Shaping a minibinder against an archaeal chorismate mutase domain

The target is a chorismate mutase domain-containing protein from a Candidatus Bathyarchaeota archaeon. Its site combines two largely helical stretches and their adjoining loops, and the binder is an 85-residue miniprotein. All structures and binding outcomes here come from computation, not measurement.

Target sequence: MYILSGGEVLTQNSELESLRREISAVTFEILDLCKKRLDIARRIAMIKLRANLPIEDPRIERDLKRGVIALCRERNLHEDFCDALLGLLIKESKRVQKEVMEHAYAQREAD

Starting binder: MRQELEGLTIESKTKIGRDPEGRLVVIHHFEARSPDGKEAYVNQGFELTEEEERLSDEEFRRLVERRYREALRQRLEVAKRILYQ

The site spans target residues Lys48 to Arg62 and Lys98 to Ala106. The binder faces it with three strands and its second helix. Every replacement is made in the binder, and each candidate is compared with the incumbent, the best design so far.

The first candidate has glutamine in place of Gly17 and leucine in place of Asp19, and is predicted to bind far more weakly. In the second strand, Gly17 only grazes the target, while Asp19 rests against target Tyr105. The candidate has no reliable bound arrangement, so the cause is unclear.

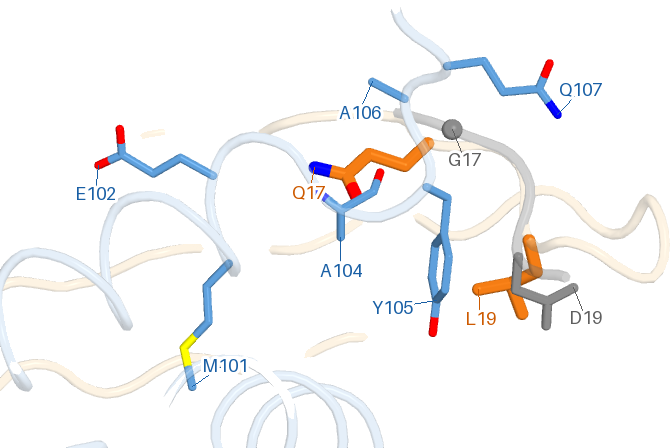
Glutamine at 17 and leucine at 19 near target Tyr105 and Ala106, with old side chains gray, new ones orange and target residues blue. Here and below, any dashes link polar atoms that lie close in one sampled model; the description keeps to bonds found in a majority of the models.

Lysine in place of Ile27, with phenylalanine in place of Gln85, gives far weaker predicted binding and no dependable pose. Third-strand Ile27 lies against target Leu49 and Tyr105, where a charge is probably unwelcome. Phenylalanine also cannot keep the terminal glutamine's hydrogen bond to target Arg62.

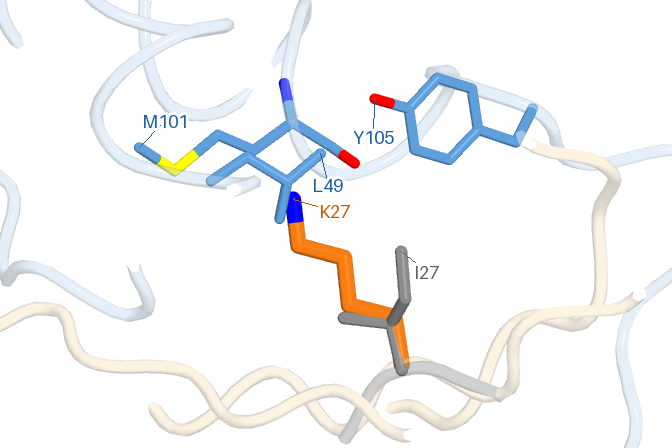
Lysine at 27, overlaid on the incumbent's pose, near target Leu49, Met101 and Tyr105.

The next candidate carries isoleucine in place of Gly17 and of Asn43, threonine in place of Gly45 and aspartate in place of Gln85. It is predicted to bind much more weakly, with its placement uncertain. In the fourth strand, Asn43 touches target Leu49 and the Gly45 backbone bonds to target Asn52. Branched side chains might crowd this approach.

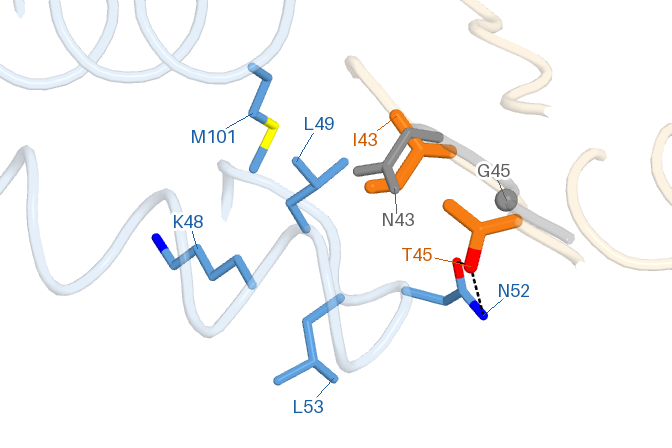
Isoleucine at 43 and threonine at 45 near target Leu49 and Asn52.

With arginine in place of Lys15, proline in place of Gly17, tyrosine in place of Glu39 and isoleucine in place of Arg75, predicted binding is far weaker. No convincing complex emerges. The incumbent's Lys15 pairs with target Glu109, and Arg75 bonds to the backbone of target Asn52. Proline, lacking an amide hydrogen, may also disturb the second strand.

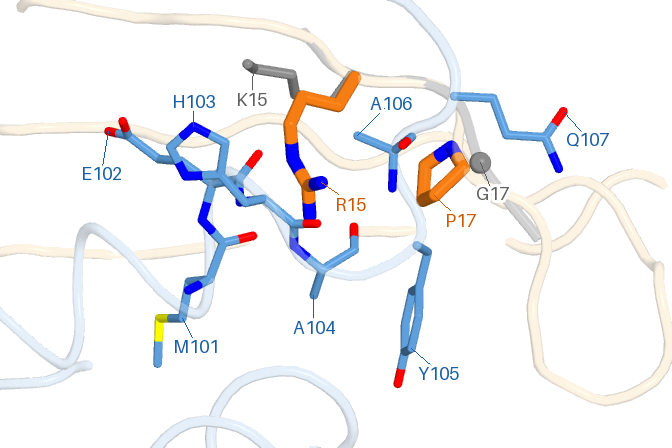
Arginine at 15 and proline at 17, overlaid on the incumbent's pose, near target Glu102 and Tyr105.

Leucine in place of Lys13 and proline in place of Glu21 yield a candidate predicted to bind far more weakly, without a settled pose. Leucine cannot form the salt bridge from Lys13 to target Glu102. Glu21 has no lasting target contact, but proline could reshape its loop.

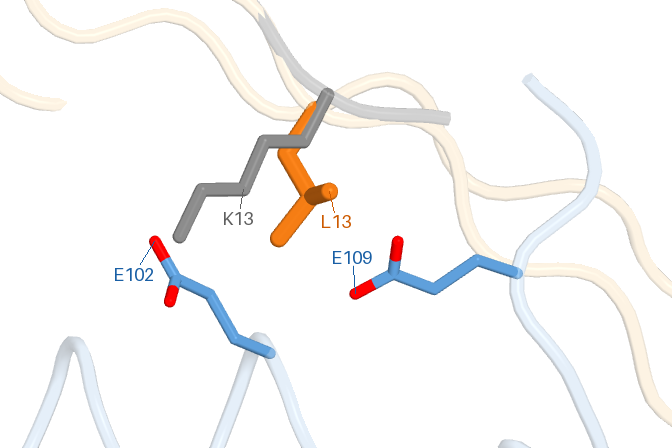
Leucine at 13, overlaid on the incumbent's pose, near target Glu102 and Glu109.

Another candidate combines asparagine in place of Lys13, tryptophan in place of Asp19, tyrosine in place of Glu31 and isoleucine in place of Arg75. It is predicted to bind about as tightly as the incumbent. Positions 13 and 75 lose contact, but tryptophan reaches target Leu49 and Arg50 as well as Tyr105. Tyr31 trades a salt bridge with target Lys98 for packing there and a hydrogen bond to target Glu102. Gains may offset losses, and neither Lys13 nor Arg75 appears indispensable.

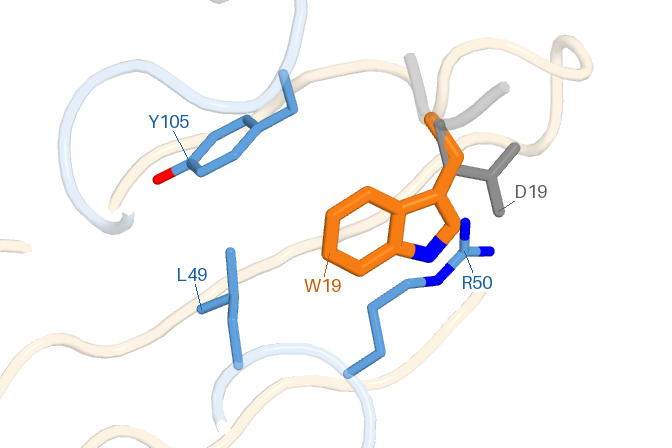
Tryptophan at 19 near target Leu49, Arg50 and Tyr105.

Glutamate in place of Lys13, together with lysine in place of Ile82, is predicted to bind much more weakly, and no pose can be trusted. The former would put like charges together at target Glu102. The latter removes a nonpolar side chain of the second helix that rests on target Pro54, Glu56 and Pro58.

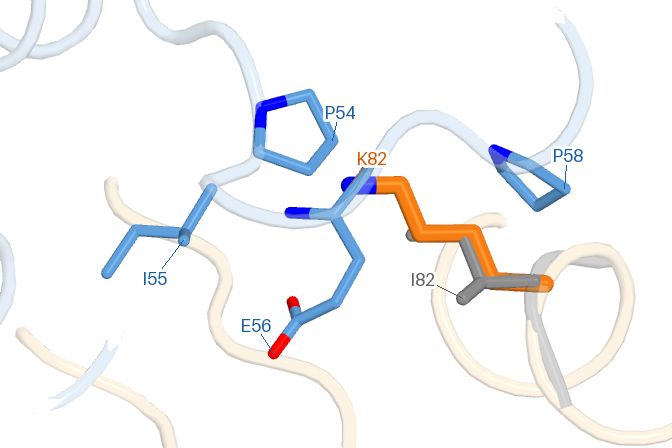
Lysine at 82, overlaid on the incumbent's pose, near target Pro54, Glu56 and Pro58.

For tryptophan in place of Ile16 and arginine in place of Ala40, the prediction is far weaker binding with no clear pose. Ile16 shares backbone hydrogen bonds with target Gln107 and Arg108, while Ala40 only brushes target Glu56. Either larger side chain might be hard to accommodate.

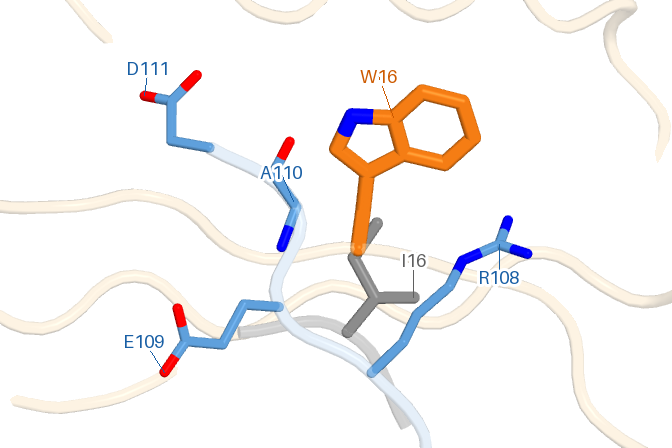
Tryptophan at 16, overlaid on the incumbent's pose, near target Arg108 to Asp111.

Asparagine in place of Arg18, glutamate in place of Asp19, serine in place of Glu21 and tryptophan in place of Ala40 make predicted binding far weaker. In the incumbent, Arg18 and Asp19 engage target Tyr105 through backbone bonding and packing, respectively. Without a credible new pose, the contacts offer no explanation.

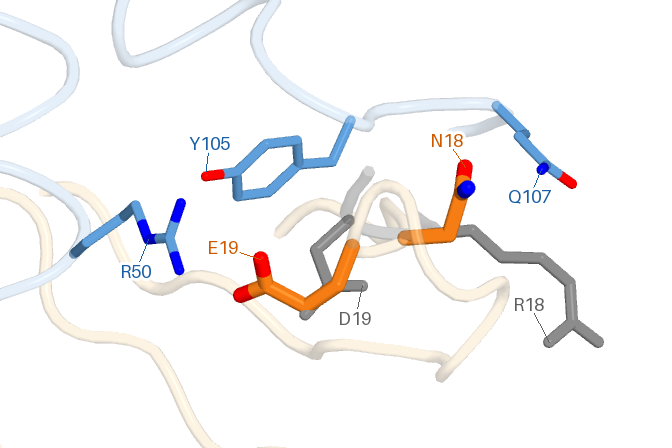
Asparagine at 18 and glutamate at 19, overlaid on the incumbent's pose, near target Arg50, Tyr105 and Gln107.

A candidate with leucine in place of His29 and histidine in place of Asn43 is predicted to bind more tightly. Third-strand Leu29 keeps contact with target Glu102 but not Met101. Where Asn43 met only target Leu49, histidine also packs against target Asn52 and Met101 and bonds to the backbone of target Lys48 and Leu49. Fuller occupation of this patch may explain the gain, and both replacements are carried forward.

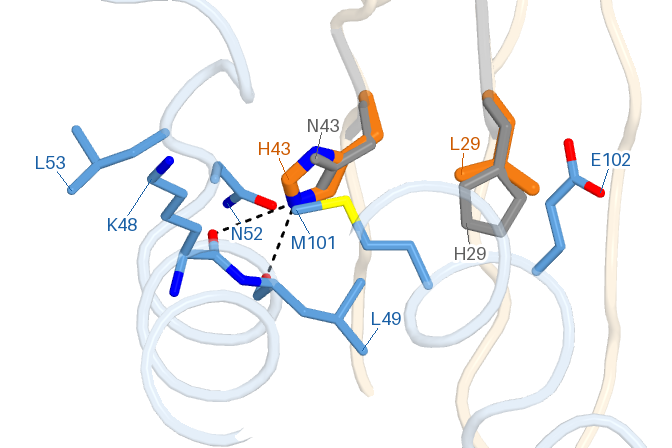
Histidine at 43 and leucine at 29 near target Lys48, Leu49, Asn52, Met101 and Glu102.

Tyrosine in place of Lys15, alongside proline in place of His43, is predicted to bind more tightly. The lysine touched target Ala106 and Glu109, whereas tyrosine spreads across Glu102, Gln107, Arg108 and Glu109. Proline gives up histidine's hydrogen bonds but keeps its packing and adds target Leu53, while Leu29 now reaches target Met101. A snug nonpolar fit may matter more here than those bonds. This candidate becomes the incumbent.

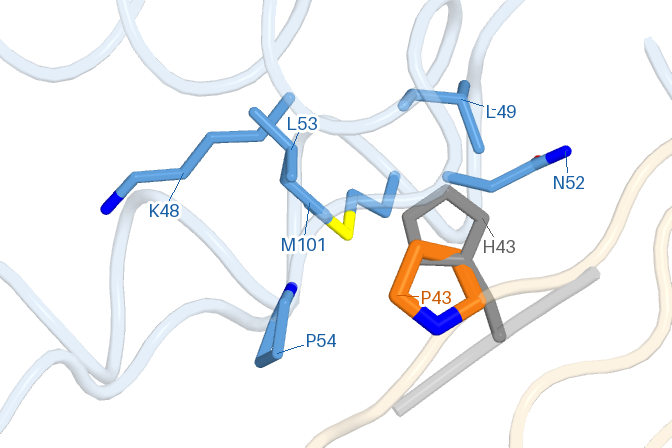
Proline at 43 near target Leu49, Asn52, Leu53 and Met101.

Next come arginine in place of Gly17, asparagine in place of Asp19, tyrosine in place of Gln44 and tryptophan in place of Gln85. The candidate is predicted to bind more tightly. Where glycine made little contact, arginine bonds to the backbone of target Glu102 and Ala104 and lies against Tyr105 and Ala106. Exposed carbonyls at a helix end suit a long, positive donor, which none of the earlier replacements at 17 provides. Tryptophan exchanges the hydrogen bond to target Arg62 for packing along Pro58, Arg59 and Arg62. Contacts at 19 and 44 are unchanged, and Tyr15 leaves target Gln107 and Arg108. All four replacements are kept, though credit cannot be divided among them.

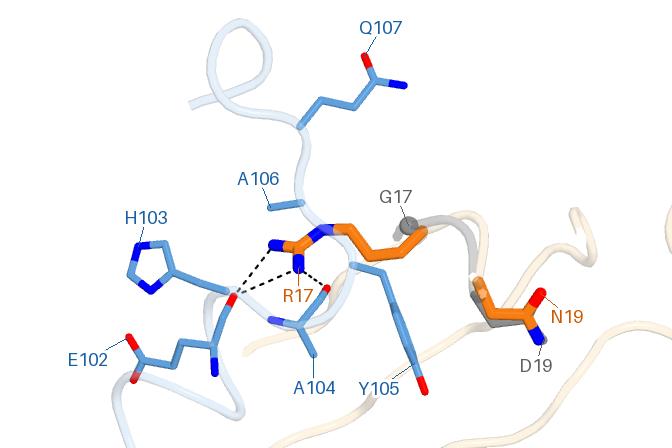
Arginine at 17 and asparagine at 19 near target Glu102, Ala104, Tyr105 and Ala106.

With proline in place of Leu29 and alanine in place of Val42, the binder is predicted to bind far more weakly and finds no reliable pose. Leu29 covers target Met101 and Glu102, and Val42 meets target Pro54. Proline may disrupt the third strand, while alanine offers less packing surface.

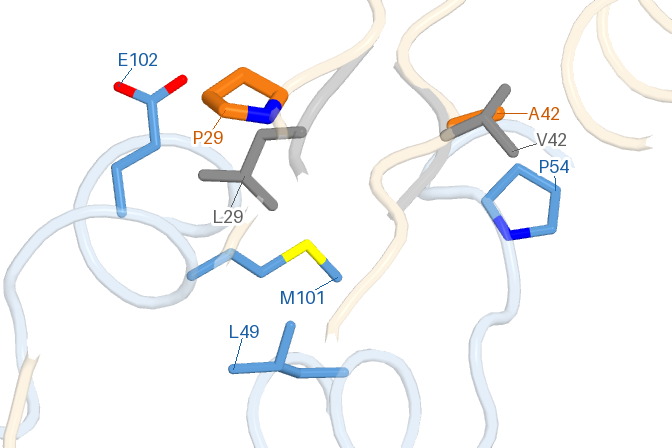
Proline at 29 and alanine at 42 near target Pro54, Met101 and Glu102.

Histidine in place of Leu29 and phenylalanine in place of Pro43 lead to much weaker predicted binding. Histidine loses target Met101, and phenylalanine keeps target Leu49 and Met101 but loses Asn52 and Leu53. Binder Lys13 also parts from target Glu102. The large ring may seat less well than proline, although its effect is not isolated.

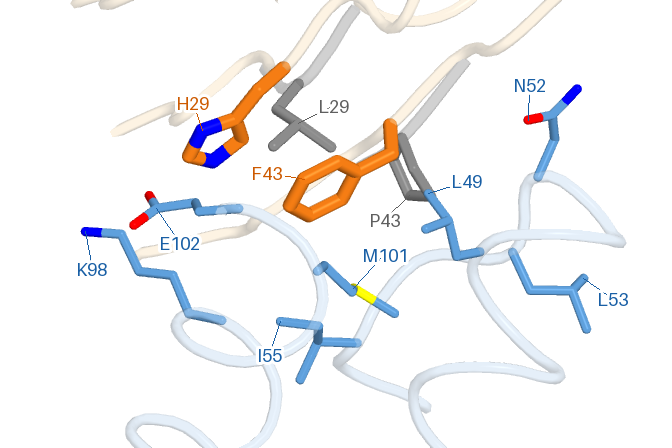
Phenylalanine at 43 and histidine at 29 near target Leu49, Asn52, Leu53 and Met101.

Serine in place of Arg18, paired with aspartate in place of Tyr41, is predicted to bind more weakly. Serine gains a backbone bond to target Ala106. In the fourth strand, aspartate preserves tyrosine's backbone bonds to target Ile55 and Glu56, but loses the packing on Met101 and the hydrogen bond to Glu102. It pairs with target Lys98, which binder Glu31 relinquishes, yet sits near the like charge of Glu56. Lost packing and repulsion plausibly outweigh the gains.

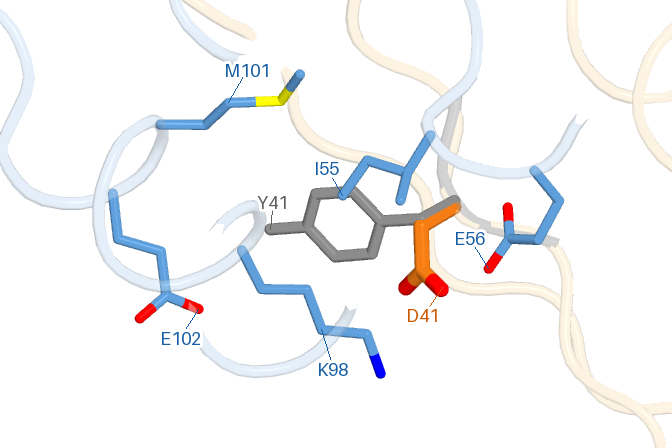
Aspartate at 41 near target Ile55, Glu56, Lys98, Met101 and Glu102.

Given valine in place of Arg17 and alanine in place of Leu29, the candidate is predicted to bind more weakly. Valine touches only target Tyr105, without arginine's hydrogen bonds, and alanine loses leucine's contacts. Salt bridges from binder Lys13 and Glu39 also disappear. Both new side chains seem too short.

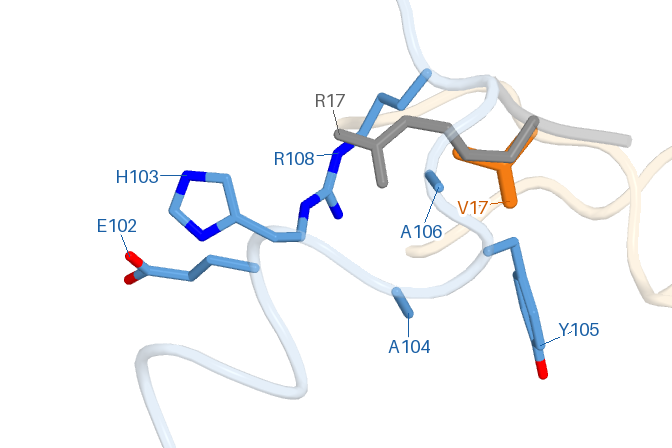
Valine at 17 near target Glu102, Ala104 and Tyr105.

Alanine in place of Glu39, glutamate in place of Ala40 and proline in place of both Tyr41 and Ile82 give far weaker predicted binding, with no dependable pose. Alanine cannot keep Glu39's salt bridge to target Lys98. The prolines could break the backbone pairing with target Ile55 and distort the binder's second helix.

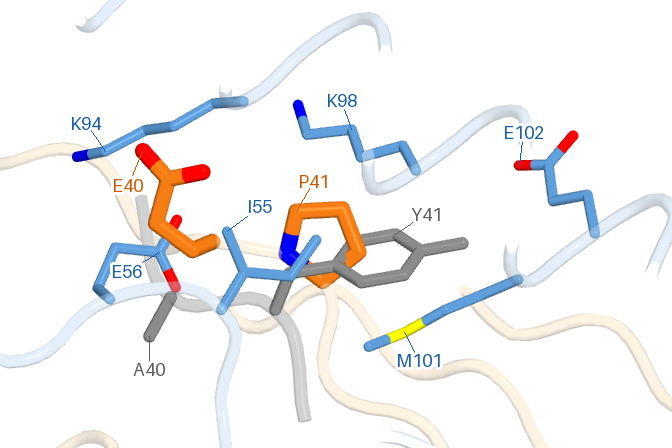
Proline at 41 and glutamate at 40, overlaid on the incumbent's pose, near target Ile55, Glu56 and Lys98.

A candidate bearing phenylalanine in place of Asn19, tryptophan in place of Tyr41, histidine in place of Tyr44 and tyrosine in place of Ile82 is predicted to bind far more weakly. Its pose is uncertain. Larger rings may not fit where Tyr41 meets target Ile55 and Met101, or where Ile82 meets target Pro54 and Pro58.

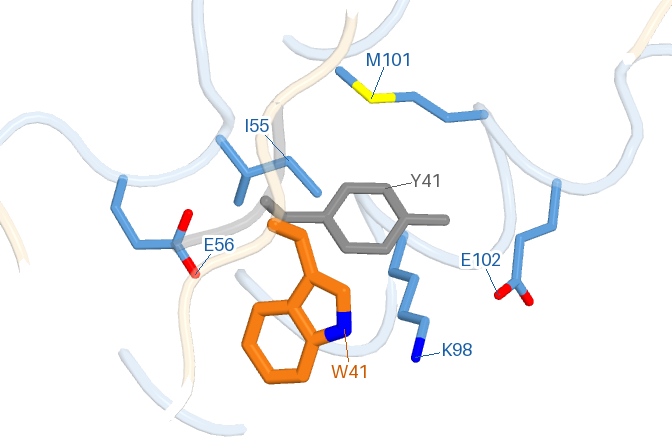
Tryptophan at 41 near target Ile55, Lys98, Met101 and Glu102.

The best design overall therefore carries Tyr15, Arg17, Asn19, Leu29, Pro43, Tyr44 and Trp85. It is predicted to bind far more tightly than the starting binder, with a confidently modelled interface.

Final binder: MRQELEGLTIESKTYIRRNPEGRLVVIHLFEARSPDGKEAYVPYGFELTEEEERLSDEEFRRLVERRYREALRQRLEVAKRILYW

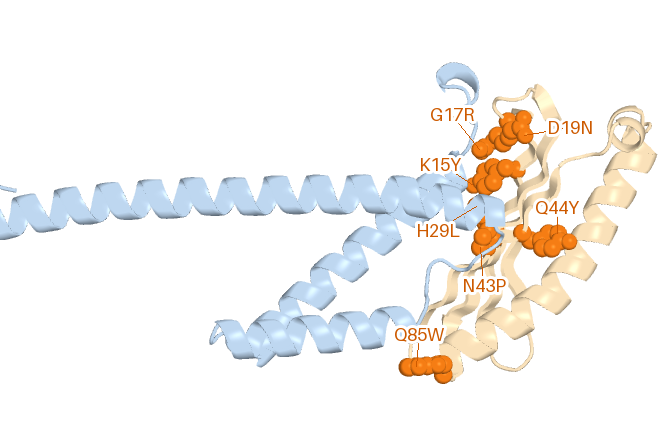
The final complex, with the target pale blue, the binder pale orange and side chains differing from the start as orange spheres.

Although no replacement is tested alone, the predictions favor a nonpolar centre: binder Ile27, Leu29 and a compact Pro43 over target Leu49 and Met101. They favor Tyr41, pairing its backbone with target Ile55 while its side chain reaches Met101 and Glu102, and nonpolar Val42 and Ile82 against target Pro54. Around this centre they favor a long donor at 17 for the target's helix-end backbone, aromatic surfaces at 15 and 85, and acids at 31 and 39 facing target Lys98. They disfavor charge at 27, 41 or 82, small side chains at 17 and 29, larger rings at 41 and 43, and proline at 17, 29, 41 or 82.